Researcher: The site on this GIY-YIG domain-containing protein from Alphaproteobacteria mixes greasy side chains with charged and polar ones, across strands and helices. How can a nanobody cover the first kind while satisfying the second?

The target sequence: MDTKSSIGSDGKVQKTNIQTGRDLIKSQIPLLPQKPGVYRMLDEGGNVLYVGKAVNLKKRVVSYTKPERISQRILRMVSETRKLEIITTHTEVEALLLESNLIKQFKPRFNVLLRDDKSFAQYIFTRR

The starting nanobody: QVQLVESGGGLVQPGGSLRLSCAASGFTFSSYTMNWYRQVPGQGLEWVTSIQTGGTTNYADSVKGRFTVSRDNPKSTVSLQMNSLKPEDTGVYYCMAIRFGLGGTYHWGQGTQVTVSS

Structure prediction before any mutation:
């Protein structure tokens, strides 16, 4: 009863899948700017899993590598992530606008799923 | 110098057609996803359609079946065929190039006016 997809049962994520996704994300962190912008996470097939915005792209992406601060749904997203892409913007307003339009365009699975979960939005905005 | 220059806008009656074109220069066109956005009077900027580097297209629900986006990489152009035009399609249409990556970039065109009115 512990074999859901690439994520383990009972909310536990398979160590191999989390490690692969987390290692990919960690490998990108030195290359990320401390600037506002938009990021997207893609799975192995190139499907857009999630689009997010940040006032500090590097800090936001670092947060996804800290499992003690993220929900099981976010861990599932990380476990599926195989590519990270970003766009820097000049202002936070530009990032907000670009994020909104990209979400409408791609309708990413985890933006829809995680938007219906207010806990995820609260979790993202309140962590350190 | 990066440039995106839209053309083909104009006044058309409801039910009519227009073909927009966007000529690009100053960047490697084939590596960018090309987009059309529109600024509708009294509303914000609205995404209309995209065509990816590999040719995959996506459309806003409001334009599916009526609009067709295409690209010509050798000529560095993206085009938007707009059929069955409605008054609510009125707006300034912008070409937008975007390249995702760890140092991703984006560029906006200057816009071309489309007016659908009797």

Modeller: Every structure and outcome here is a computed prediction, not a measurement. Numbering runs sequentially along each chain, without an antibody scheme. The binder's CDR3 lies along the target strand around Ile87, while its framework and CDR2 meet the helix bearing Asn101 and Gln105. Each mutant builds on the reference, the best design so far.

Researcher: Take Q52I, in CDR2. True or false: mutant and reference bind about equally?

Modeller: True, as predicted. Neither glutamine nor isoleucine holds a steady contact with the target, which probably explains the indifference. Gln52 stays.

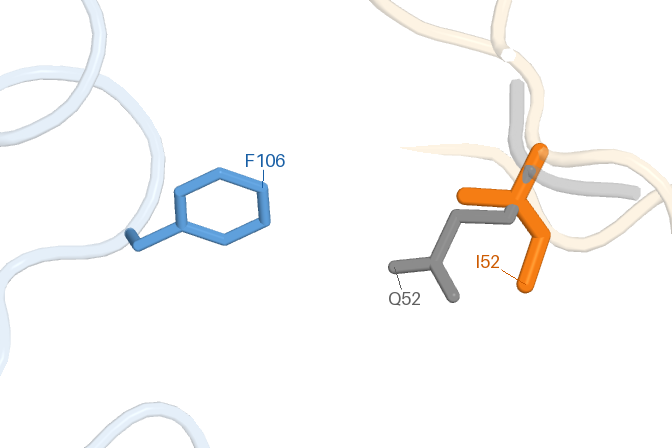
Q52I near the target's Phe106, with the old side chain gray, the new one orange and target residues blue. The close-ups each come from a single predicted structure, whose polar contacts are dashed; the discussion ignores those that don't recur across predictions.

Researcher: Does G104I, in CDR3, weaken the interaction?

Modeller: Yes, the prediction is weaker. Gly104 only grazes the target's Ile86, Ile87 and Thr88, and with isoleucine there is no reliable pose. A branched side chain may not fit so close to the strand. Glycine stays.

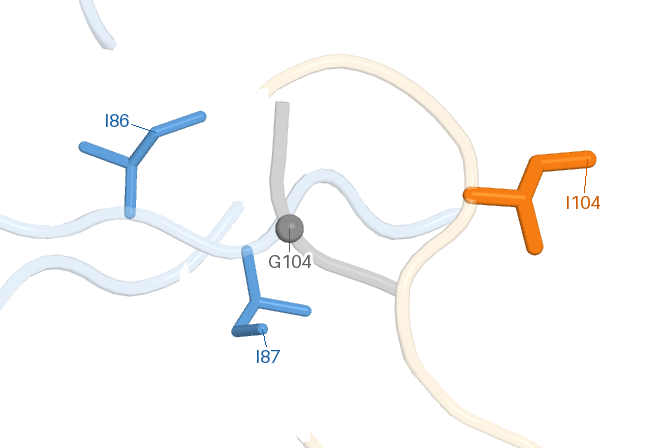
G104I laid onto the earlier pose, beside the target's Ile86 and Ile87.

Researcher: What does F100W, also in CDR3, do to affinity?

Modeller: It raises predicted affinity. Phe100 rests against the target's Arg40, Glu85, Ile87 and Leu102. Tryptophan keeps those and adds Val38 and Ile86, so its larger ring seems to fill the patch better. The binder's Trp108 also gains a backbone hydrogen bond to the target's Arg128. This becomes the reference.

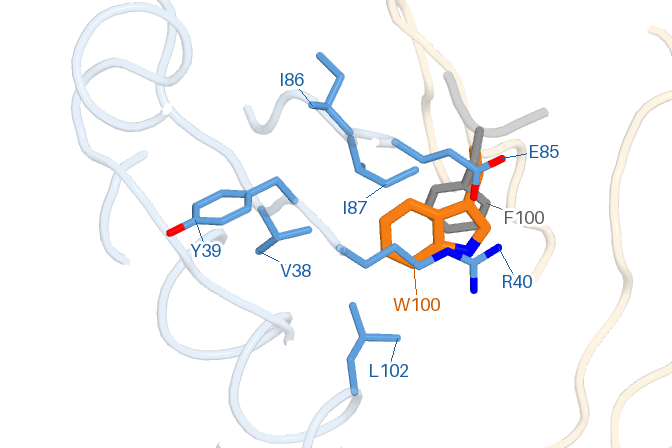
F100W among the target's Val38, Tyr39, Arg40, Glu85, Ile86, Ile87 and Leu102.

Researcher: What does I98F+L102V, both in CDR3, do to binding?

Modeller: Predicted binding weakens greatly. Phe98 keeps isoleucine's contact with the target's Ile87 and adds the target's Leu102. The binder's Leu102 touches the target's Gln28 and Leu31, but the shorter valine reaches only Leu31. The pose shifts, gaining some packing elsewhere but losing hydrogen bonds to the target's Gln105 and Arg128. Neither swap can be blamed separately, and both are dropped.

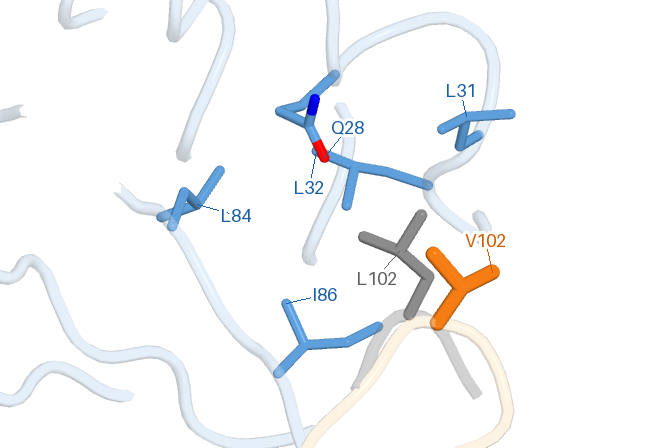
L102V near the target's Gln28, Leu31, Leu32, Leu84 and Ile86.

Researcher: True or false: G104L and the reference bind about equally?

Modeller: False; the mutant is predicted to bind far worse. In this reference, Gly104 makes a backbone-to-backbone hydrogen bond with the target's Thr88. Leucine leaves no dependable pose, perhaps because its bulk keeps the backbones apart.

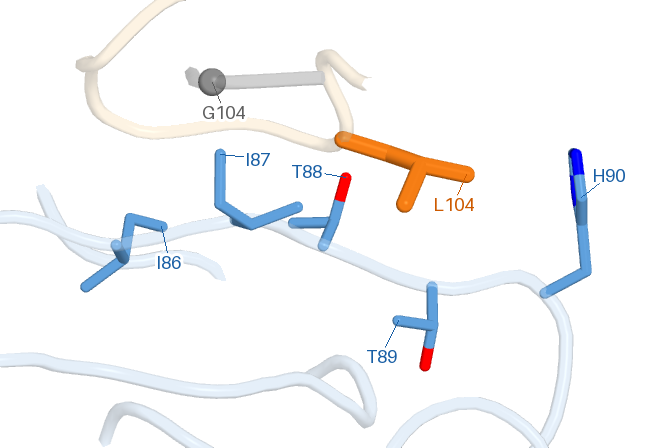
G104L laid onto the earlier pose, along the target's Ile86 to His90.

Researcher: Does L102R+Y106E, both in CDR3, weaken the interaction?

Modeller: Yes, severely in the prediction, and no pose is trustworthy. The binder's Tyr106 lies against the target's Ile87, Thr89 and Leu98 and hydrogen-bonds to Glu94. Glutamate there would face a like charge, while Arg102 would bring charge to the target's greasy Leu31. Either could hurt.

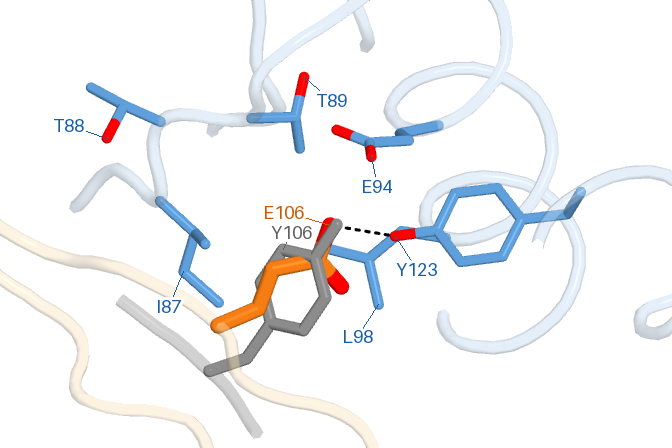
Y106E near the target's Ile87, Thr88, Thr89, Glu94, Leu98 and Tyr123.

Researcher: What does G104R do to affinity?

Modeller: Predicted affinity falls steeply. The mutant has no settled placement to preserve glycine's bond with the target's Thr88. A charged side chain fares as poorly as leucine, which suggests a problem of space or backbone shape.

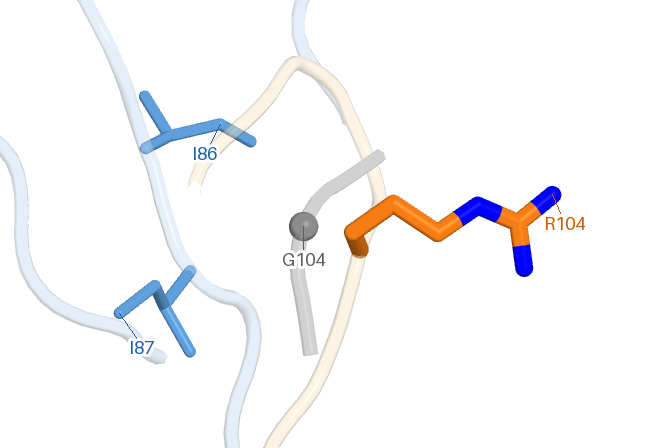
G104R beside the target's Ile86 and Ile87.

Researcher: What does W100L do to binding?

Modeller: It sharply weakens predicted binding, leaving no credible pose. Leucine is hydrophobic, but probably too small to span the target's Val38, Arg40 and Ile87 as the flat indole ring does.

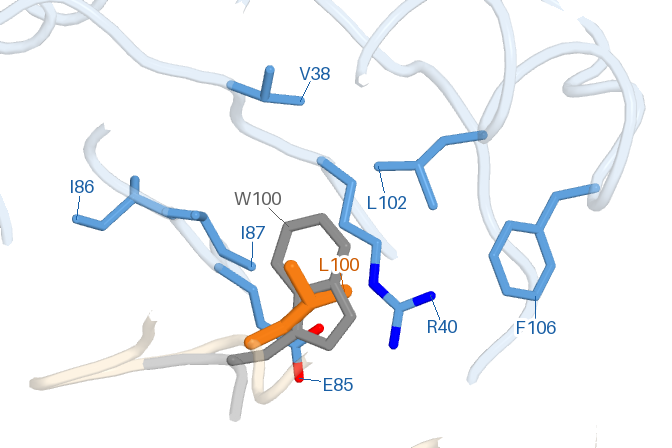
W100L near the target's Val38, Arg40, Glu85, Ile86, Ile87, Leu102 and Phe106.

Researcher: True or false: Y106H and the reference bind about equally?

Modeller: False; the mutant is predicted to bind worse. Histidine keeps the contacts with the target's Ile87 and Thr89 and the hydrogen bond to Glu94, but no longer reaches Leu98. The binder's Tyr37 also loses its hydrogen bond to the target's Gln105. Those losses may explain the decline, and tyrosine stays.

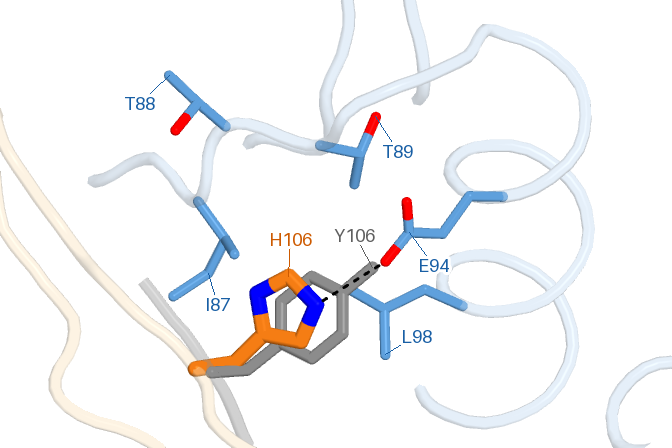
Y106H among the target's Ile87, Thr88, Thr89, Glu94 and Leu98.

Researcher: Does M96S+G101E, both in CDR3, weaken the interaction?

Modeller: Yes, the modelled interaction is much weaker, with no clear pose. Met96 merely brushes the target's Leu98, whereas Gly101 hydrogen-bonds backbone to backbone with the target's Ile86. Glutamate could crowd that pairing or repel the target's Glu85, though serine may contribute too.

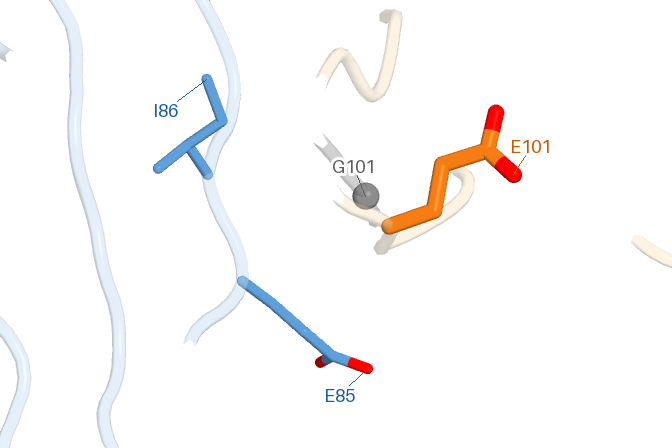
G101E beside the target's Glu85 and Ile86.

Researcher: What does W100D do to affinity?

Modeller: It lowers predicted affinity drastically, and no convincing pose remains. Aspartate might seem a partner for the target's Arg40, but it gives up the ring's broad packing and puts charge near Glu85 and hydrophobic side chains.

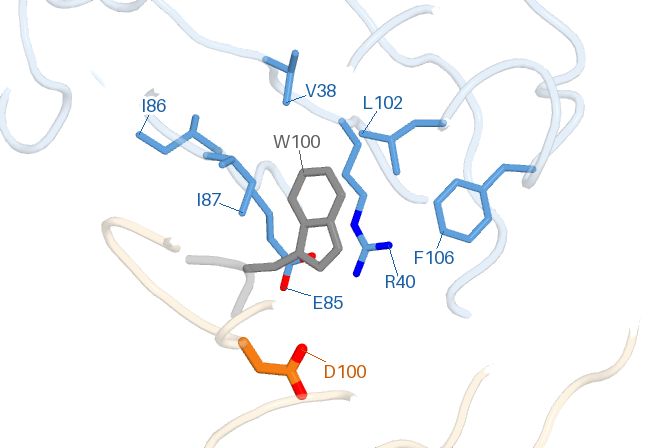
W100D laid onto the earlier pose, near the target's Val38, Arg40, Glu85, Ile87 and Leu102.

Researcher: What does W100F+G101D do to binding?

Modeller: Predicted binding is far weaker, without a reliable pose. Phe100 alone would simply restore the starting design, which does have one. That implicates Asp101, which may disturb the backbone pairing with the target's Ile86 or repel Glu85.

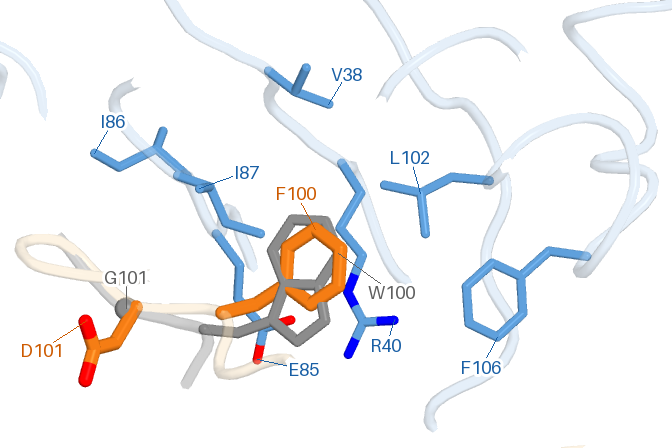
W100F+G101D near the target's Val38, Arg40, Glu85, Ile86, Ile87 and Leu102.

Researcher: True or false: W100F+Y106F and the reference bind about equally?

Modeller: False; the prediction is far worse, and the pose is uncertain. Besides shrinking the ring at 100, this removes the tyrosine hydroxyl that bonds to the target's Glu94. Since the starting design accommodates Phe100, that polar group probably matters.

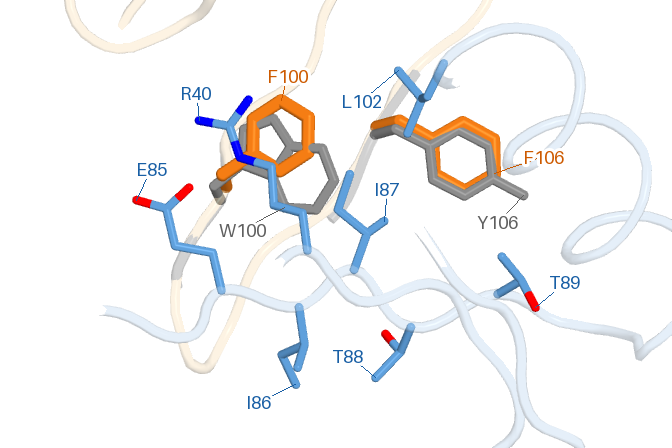
W100F+Y106F near the target's Arg40, Glu85 to Thr89, and Leu102.

Researcher: Does G103N+Y106R, both in CDR3, weaken the interaction?

Modeller: No, it is predicted to tighten greatly. Arg106 gives up tyrosine's contacts with the target's Thr89 and Leu98, keeps Ile87, and forms a salt bridge with Glu94. Gly103 skims the target's Ile86, while Asn103 has no lasting contact. In the framework, Leu45 and Trp47 gain backbone hydrogen bonds to the target's Asn101, and Trp108 bonds to Glu94, although Tyr37 loses its bond to Gln105. The charge pairing is a plausible cause, but asparagine could also shape the loop. Both swaps enter the reference.

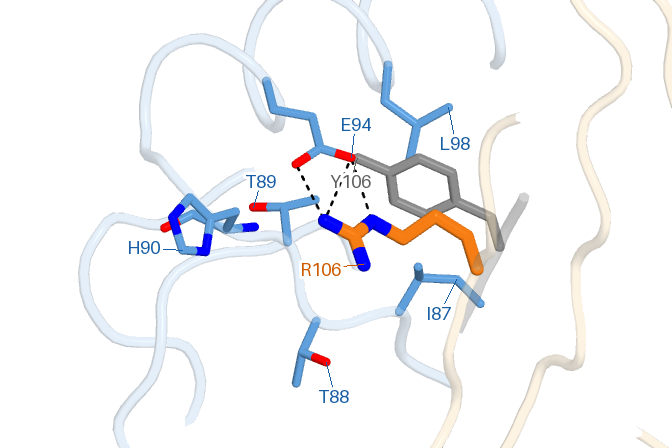
Y106R among the target's Ile87, Thr88, Thr89, His90, Glu94 and Leu98.

Researcher: What does G104M do to affinity?

Modeller: Predicted affinity drops heavily, with no dependable pose. Even flexible, unbranched methionine seems incompatible with the close approach that lets glycine bond to the target's Thr88. Glycine stays.

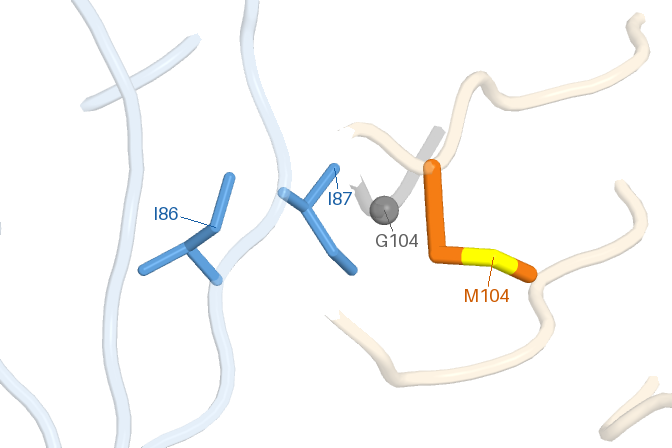
G104M beside the target's Ile86 and Ile87.

Researcher: What does L102Q+R106H do to binding?

Modeller: It weakens predicted binding considerably. Gln102 still touches the target's Leu31 and now hydrogen-bonds to Gln28. His106 lies against the target's Ile87 and Thr89, but offers Glu94 a hydrogen bond in place of the salt bridge. The bonds from the binder's Leu45 to Asn101 and Trp108 to Glu94 also vanish. Losing the charge pair may matter, though glutamine's share is unresolved. Neither swap is kept.

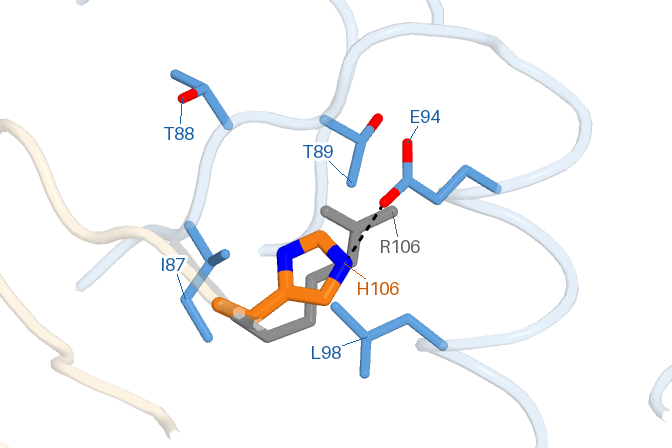
R106H, with the old binder laid onto the new pose, near the target's Ile87, Thr88, Thr89, Glu94 and Leu98.

Researcher: Which design comes out best?

Modeller: F100W+G103N+Y106R, with a confidently modelled interface and far better predicted binding than the start.

Its sequence: QVQLVESGGGLVQPGGSLRLSCAASGFTFSSYTMNWYRQVPGQGLEWVTSIQTGGTTNYADSVKGRFTVSRDNPKSTVSLQMNSLKPEDTGVYYCMAIRWGLNGTRHWGQGTQVTVSS

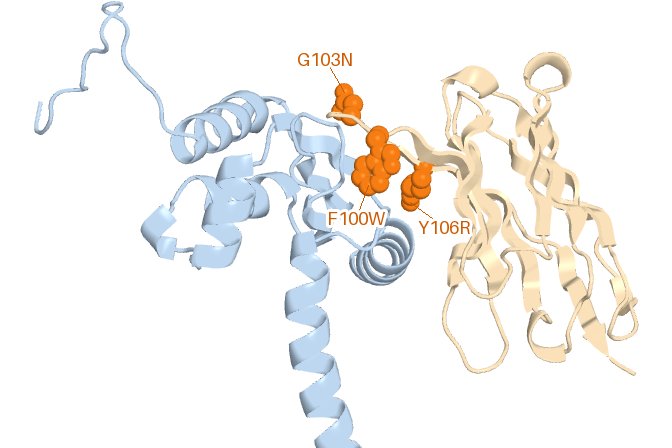
The final complex, with the target pale blue, the binder pale orange and side chains that differ from the start as orange spheres.

Researcher: So what does this target want from a binder?

Modeller: The predictions favor a CDR3 lying close along the target's strand, with Gly101 and Gly104 bonding through their backbones to Ile86 and Thr88. Position 100 wants a large aromatic, preferably tryptophan, over the target's Val38, Arg40 and Ile87. Position 106 wants a partner for the target's Glu94, with arginine favored in the company of Asn103.

The binder's Ile98 and Leu102 supply hydrophobic packing, though neither is varied alone. Its Tyr37, Leu45, Trp47 and Ser50 hold the helix at the target's Asn101 and Gln105, while its Asp61 pairs with Lys107 and its Trp108 with Glu94.

The predictions argue against bulk at 104, smaller or nonaromatic side chains at 100 and, less cleanly, acids at 101 or 106 and the loss of a hydrogen-bond donor at 106.